# Reshaping an antibody against a BrnT family toxin

We begin with an antibody Fv that rests against a BrnT family toxin, using all three heavy-chain loops and two light-chain loops. Every structure and binding effect here is a model's prediction, not an experimental result.

The target: MNIHAFDWDEKNENHIAEHGVAIFEVEEAILFSRPFYERSREGRYVAYCVTEEGRYLFIVFVIKGSGRIRVISARDMTEKEKHYYKKRKGMK

Our starting design: VH: EVQLVQSGAEVKKPGESLKISCKGSGYTVTTLFDGWVRQMPGKGLEWMGYIYLRHSKARYSEKFKVQVTISADKSISTAYLQWSSLKASDTAMYYCARATKIGDGPPIPDVWGQGTLVTVSS VL: DIVMTQTPLSLSVTPGQPASISCRSSQSPLDSDYPIVLHWYLQKPGQSPQLLIYETSNRASGVPDRFSGSGSGTDFTLKISRVEAEDVGVYYCMQRLRDLYTFGQGTKVEIK

Binder residues carry HC or LC, for heavy or light chain, and are numbered sequentially along each. Residues without a chain label are the target's.

At the centre, HC Phe33 and HC Pro107 cover the target's hydrophobic Leu31 and Phe32. Acidic residues lie nearby: HC Arg54 pairs with Glu27, HC Arg59 with Glu28 and Glu53, and LC Arg96 with Glu52. Each round mutates the best design so far, which we call the parent.

## Round 1

HC His55→Phe with HC Pro107→Ala is predicted to impair binding. In CDR-H2, phenylalanine keeps histidine's contacts with Ile23, Phe24 and Glu27 but cannot hydrogen-bond to Glu27. In CDR-H3, alanine trades packing against Leu31 for a backbone hydrogen bond. Either change could be responsible, and we keep neither.

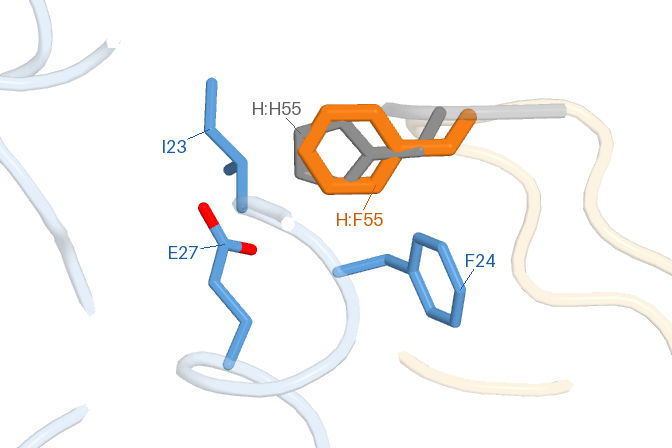
HC His55→Phe beside Ile23, Phe24 and Glu27, with the old side chain gray, the new one orange and target residues blue. Dashes in these pictures mark polar contacts in a single prediction; the text follows the consensus of the predictions, so the two can differ.

## Round 2

HC Arg54→Asp, HC His55→Ser and LC Asp99→Ser together score above the parent. HC Asp54 gives up the Glu27 salt bridge for a hydrogen bond to the Phe6 backbone, while HC Ser55 preserves a bond to Glu27. LC Ser99 hydrogen-bonds to Glu28 and Glu52 and removes a negative charge beside the latter, plausibly easing repulsion. We cannot divide the credit, and all three carry forward.

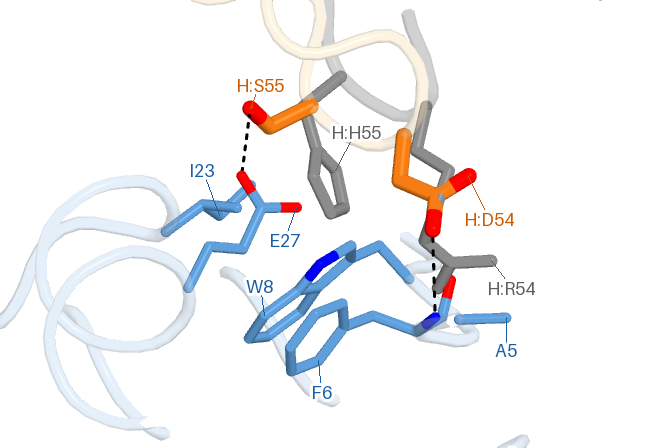
HC His55→Ser and HC Arg54→Asp near Phe6, Ile23 and Glu27, with the old binder overlaid on the new pose.

## Round 3

HC Leu32→Ile with LC Asp31→Asn is predicted to boost binding. Isoleucine touches His4 and Leu31, as leucine does. In CDR-L1, an aspartate with no lasting contact becomes an asparagine bonded to the Thr51 backbone, and nearby LC Tyr34 and LC Pro35 gain packing. A neutral amide may suit this acidic neighbourhood better. Both mutations stay.

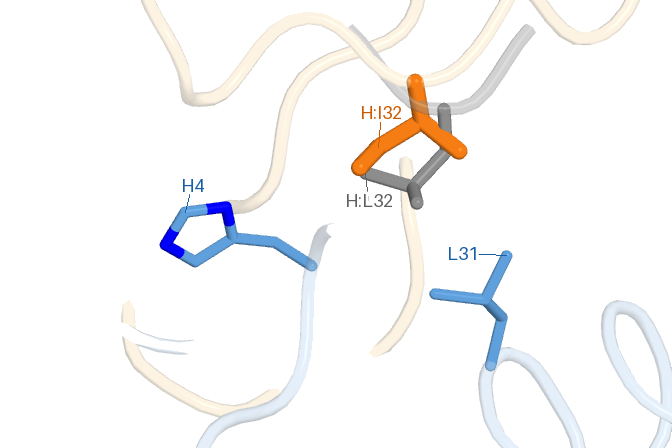
HC Leu32→Ile beside His4 and Leu31.

## Round 4

HC Val29→Ala with HC Ser55→Gly scores below the parent. Alanine loses valine's packing and backbone hydrogen bond with His4, and glycine has no hydroxyl to offer Glu27. Trimming these side chains seems to remove useful contacts, so the parent stands.

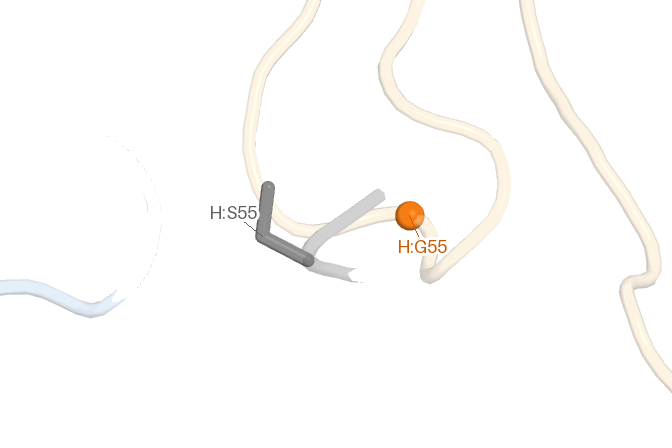
HC Ser55→Gly, with the old binder overlaid on the new pose.

## Round 5

HC Asp104→Thr, LC Asp33→Leu and LC Tyr34→Gly are predicted to diminish binding sharply. Threonine leaves Asn2, and leucine loses the hydrogen bond to Tyr85. Glycine removes a ring that spans Phe32, Ser33, Val50, Thr51 and Glu52. That looks like the largest loss, though this round cannot isolate it. We discard all three.

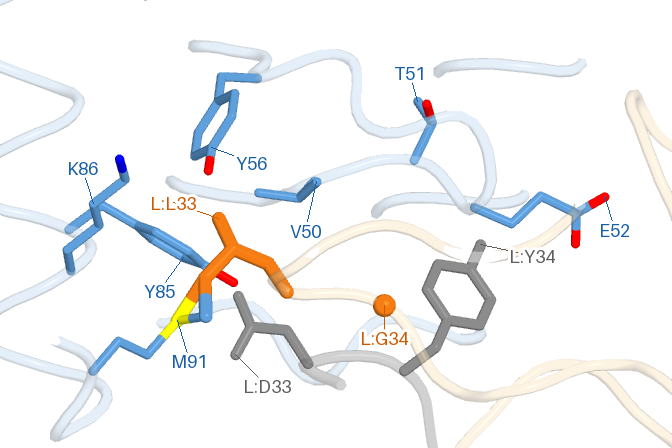
LC Asp33→Leu and LC Tyr34→Gly near Val50, Thr51, Glu52 and Tyr85.

## Round 6

HC Lys57→Trp, LC Arg96→Val and LC Ser99→Gln score far below the parent. Tryptophan meets Phe24, valine still touches Phe32, and glutamine keeps serine's hydrogen bonds. However, the salt bridges from HC Lys57 to Glu13 and LC Arg96 to Glu28 disappear. Packing apparently fails to replace charge pairing, and the parent remains.

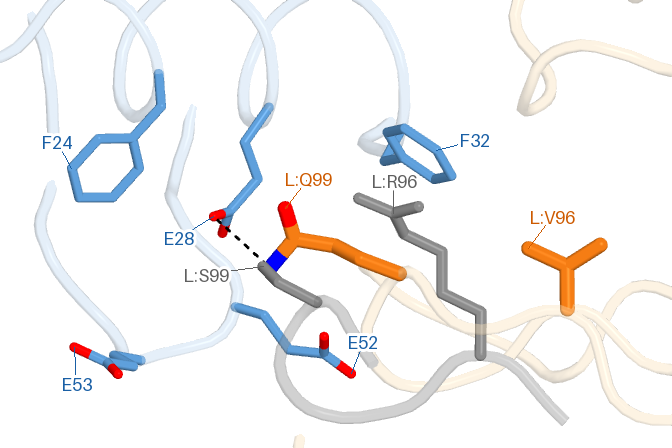
LC Ser99→Gln and LC Arg96→Val near Glu28, Phe32 and Glu52.

## Round 7

HC Tyr52→Leu alone is predicted to impair binding. Tyrosine lies against Phe24 and Glu28 and hydrogen-bonds to the latter, whereas leucine contacts Phe32. This site seems to prefer an aromatic ring with a polar tip, so tyrosine stays.

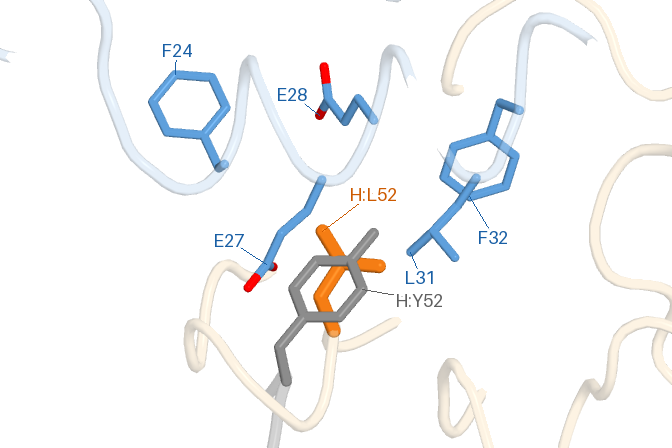
HC Tyr52→Leu among Phe24, Glu28 and Phe32.

## Round 8

LC Tyr101→Leu scores below the parent. This CDR-L3 tyrosine only grazes Phe32, and leucine makes no lasting contact. Yet the pose shifts, and the heavy chain loses hydrogen bonds to Phe6 and Glu27. We keep the tyrosine, which may support the arrangement of the loops.

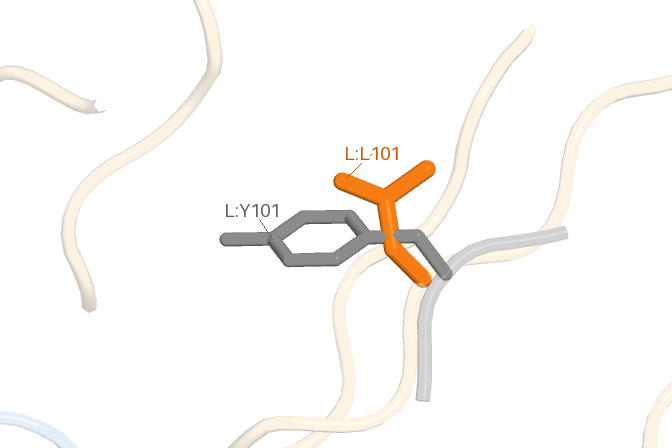
LC Tyr101→Leu, with the old binder overlaid on the new pose.

## Round 9

LC Ser99→Gly scores about level with the parent. The Phe24 contact and Glu28 hydrogen bond go, while the backbone bond to Glu52 survives. Serine's side chain therefore looks dispensable, although the parent stays unchanged.

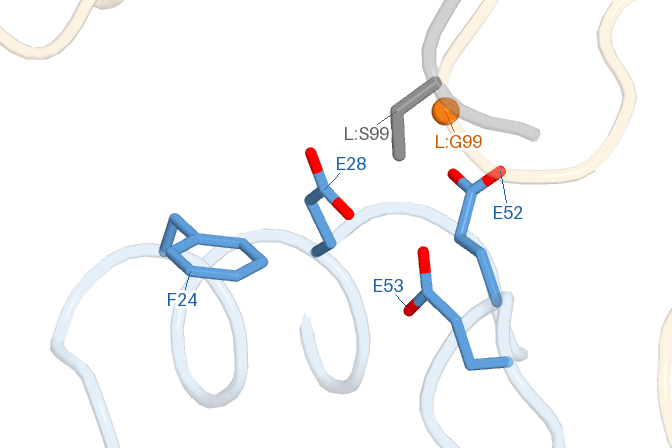
LC Ser99→Gly near Phe24, Glu28 and Glu52.

## Round 10

HC Asp54→Ile with HC Pro106→Phe is predicted to impair binding severely. In the parent, the aspartate bonds to the Phe6 backbone and the proline rests on Phe32. The variant cannot be placed reliably, so a lost bond or a distorted CDR-H3 is only a guess. We drop both mutations.

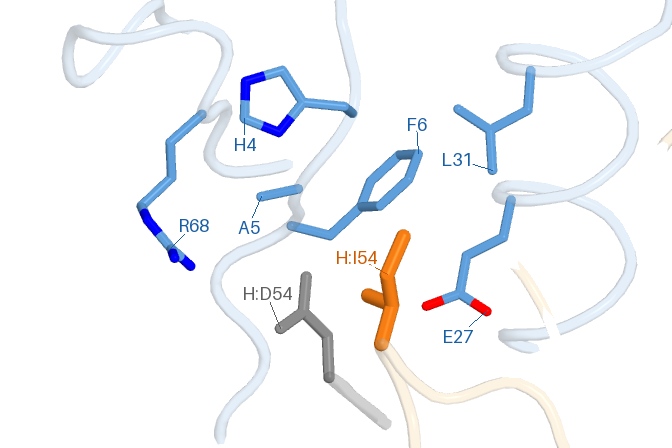
HC Asp54→Ile with Ala5, Phe6 and Arg68.

## Round 11

LC Tyr34→Leu with LC Tyr101→Leu scores far below the parent. LC Leu34 merely brushes Arg34, abandoning the tyrosine's broad patch, while LC Leu101 again finds no partner and the pose shifts. The drop exceeds that from LC Tyr101→Leu alone, suggesting that the ring of LC Tyr34 matters. Both tyrosines stay.

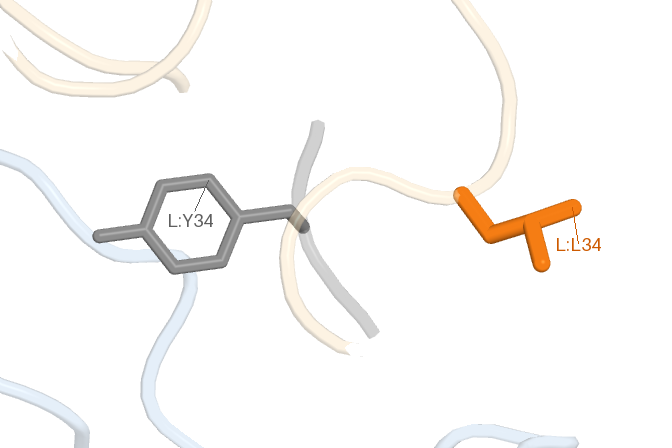
LC Tyr34→Leu, with the old binder overlaid on the new pose.

## Round 12

HC Asp54→Leu with HC Arg59→Met is predicted to diminish binding. Leucine touches Ala5 but loses the Phe6 hydrogen bond, and methionine loses arginine's contact with Phe24. Hydrophobic replacements seem a poor exchange in this part of CDR-H2, and neither carries forward.

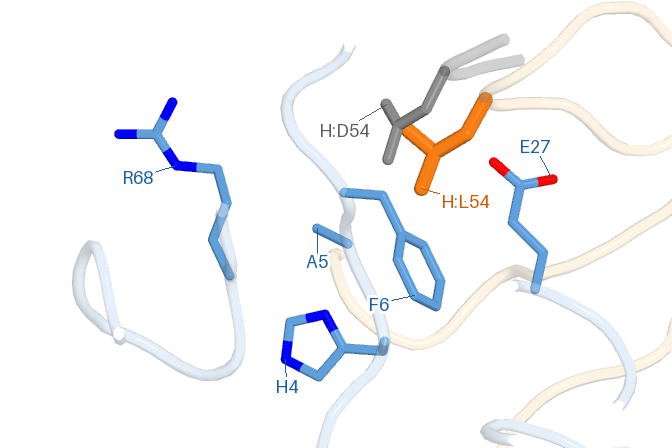
HC Asp54→Leu beside Ala5 and Phe6.

## Round 13

HC Tyr52→Glu with LC Arg96→Asn scores far below the parent. Both original residues engage Glu28, by a hydrogen bond and a salt bridge respectively. Adding an acid while removing a base could repel that glutamate, but there is no dependable structure to check. We keep the parent.

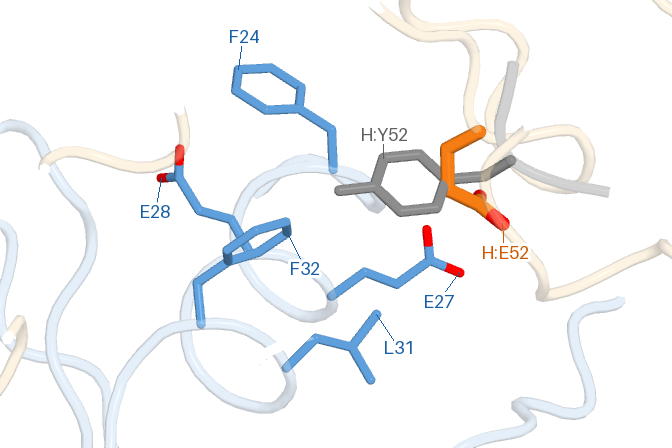
HC Tyr52→Glu with Phe24, Glu27 and Glu28.

## Round 14

HC Ile32→His is predicted to diminish binding greatly. In CDR-H1, isoleucine nestles against His4 and Leu31, where a polar ring may fit badly. The variant's placement is too uncertain to show new contacts, and isoleucine stays.

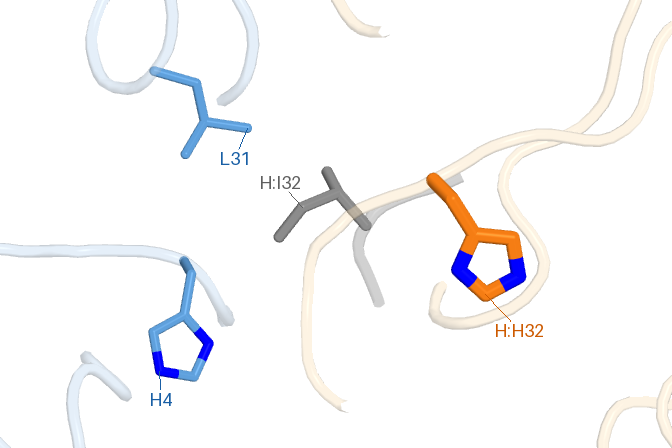
HC Ile32→His with His4 and Leu31.

## Round 15

HC Tyr50→Glu is predicted to improve binding. The local contacts do not explain why: tyrosine's hydrogen bond to Glu28 goes, and glutamate has no steady target partner. Elsewhere, HC Asp54 gains a salt bridge to Arg68, and LC Leu30 and LC Asn31 pair backbone to backbone with Glu52, although HC Ser55 releases Glu27. The benefit may come from this resettling. The variant becomes our parent.

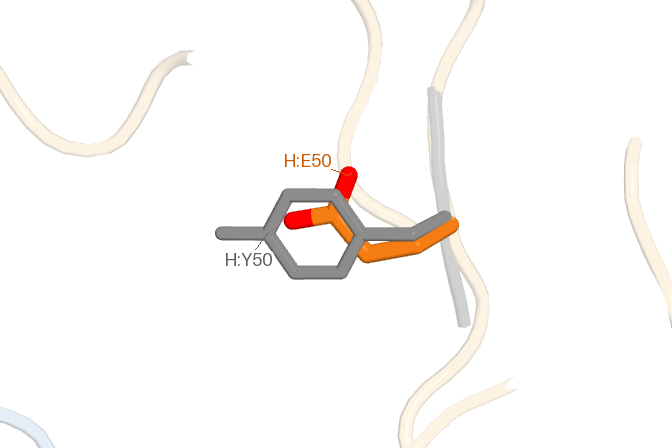
HC Tyr50→Glu, with the old binder overlaid on the new pose.

## Round 16

HC Asp54→Arg with LC Asn31→Glu scores far below the parent. Arginine recovers the Glu27 salt bridge but forfeits Ala5, Phe6 and Arg68. Glutamate loses asparagine's whole network with Thr51, Glu52, Gly54 and Tyr56, perhaps because its charge is unwelcome in that acidic turn. Neither is kept.

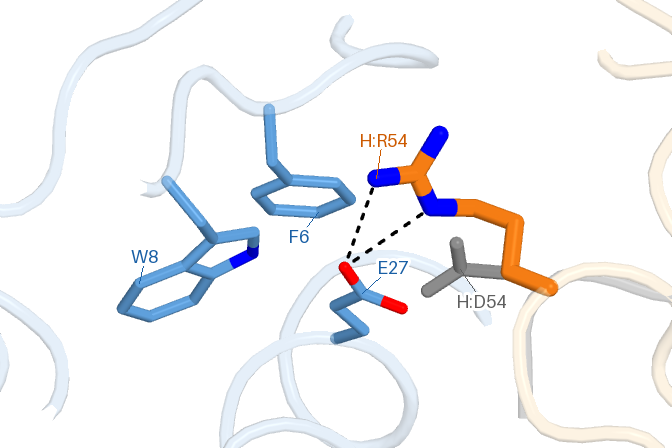
HC Asp54→Arg near Phe6, Trp8 and Glu27, with the old binder overlaid on the new pose.

## Round 17

HC Val29→Ser, LC Tyr34→Gly and LC Pro35→Glu are predicted to impair binding. Serine still touches His4, but without the backbone bond. Glycine vacates the tyrosine's patch, and CDR-L1 loses its backbone pairing with Glu52. Glutamate exchanges a Ser33 contact for salt bridges to Arg34 and Lys89, which may partly compensate. The parent stands.

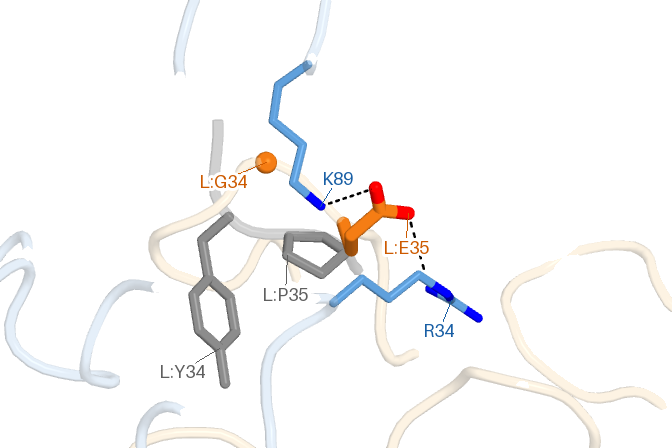
LC Tyr34→Gly and LC Pro35→Glu near Arg34 and Lys89, with the old binder overlaid on the new pose.

## Round 18

HC Asp104→Thr with LC Leu97→Asn scores far below the parent. Threonine replaces a hydrogen bond to the Met1 backbone with packing against Asn2, while asparagine, like leucine, only skims Glu52. These small changes hardly explain the drop, though lost bonds elsewhere to Arg68, Thr51 and Glu52 may contribute. We discard both.

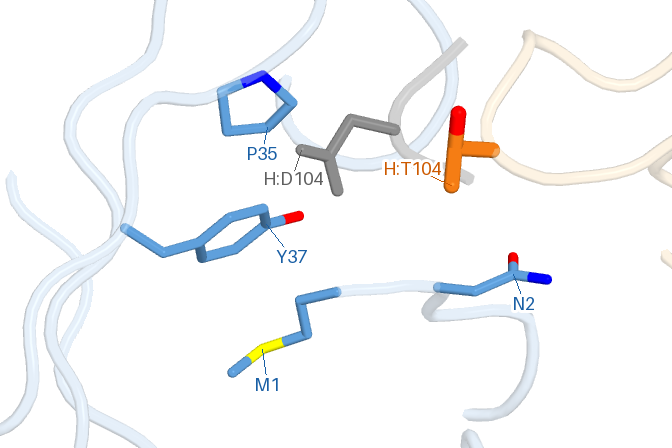
HC Asp104→Thr near Met1 and Asn2.

## What this target wants

The best design comes from round 15 and scores far above the start. It carries HC Leu32→Ile, HC Tyr50→Glu, HC Arg54→Asp, HC His55→Ser, LC Asp31→Asn and LC Asp99→Ser.

Its sequence: VH: EVQLVQSGAEVKKPGESLKISCKGSGYTVTTIFDGWVRQMPGKGLEWMGEIYLDSSKARYSEKFKVQVTISADKSISTAYLQWSSLKASDTAMYYCARATKIGDGPPIPDVWGQGTLVTVSS VL: DIVMTQTPLSLSVTPGQPASISCRSSQSPLNSDYPIVLHWYLQKPGQSPQLLIYETSNRASGVPDRFSGSGSGTDFTLKISRVEAEDVGVYYCMQRLRSLYTFGQGTKVEIK

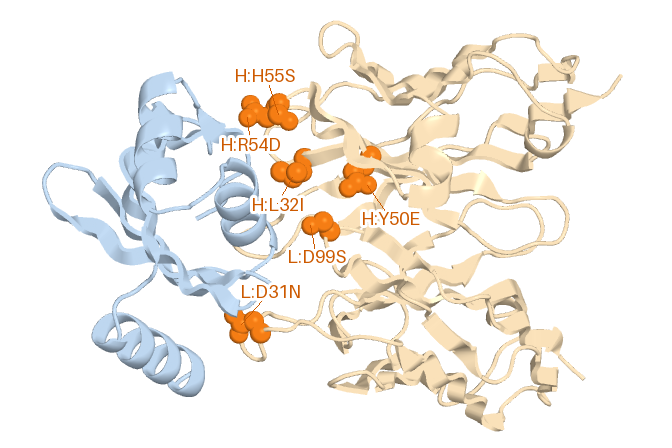
The final complex, with the target pale blue, the binder pale orange and side chains that differ from the start as orange spheres.

The predictions favor a hydrophobic centre, with HC Ile32, HC Pro106 and HC Pro107 covering Leu31 and Phe32. Around it they favor matched charges: HC Arg59 and LC Arg96 for Glu28, LC Arg98 for Glu52, LC Glu55 for Arg34, and LC Asp33 for Lys86.

Along the target's N-terminal stretch, the modelled interface uses HC Val29 at His4, HC Asp104 at Met1, and the short acid HC Asp54 between Phe6 and Arg68. Around Thr51 and Glu52, it favors a neutral amide at LC 31 and a broad aromatic ring at LC 34. Tyrosine beats leucine at HC 52 and LC 101, glutamate seems to help indirectly at HC 50, and LC 99 can be small and neutral.

The predictions argue against histidine at HC 32 and, with less certainty because those mutations come in groups, against acids at LC 31 or LC 99, hydrophobic residues or arginine at HC 54, threonine at HC 104, shrinking LC Tyr34, and removing the charge of LC Arg96.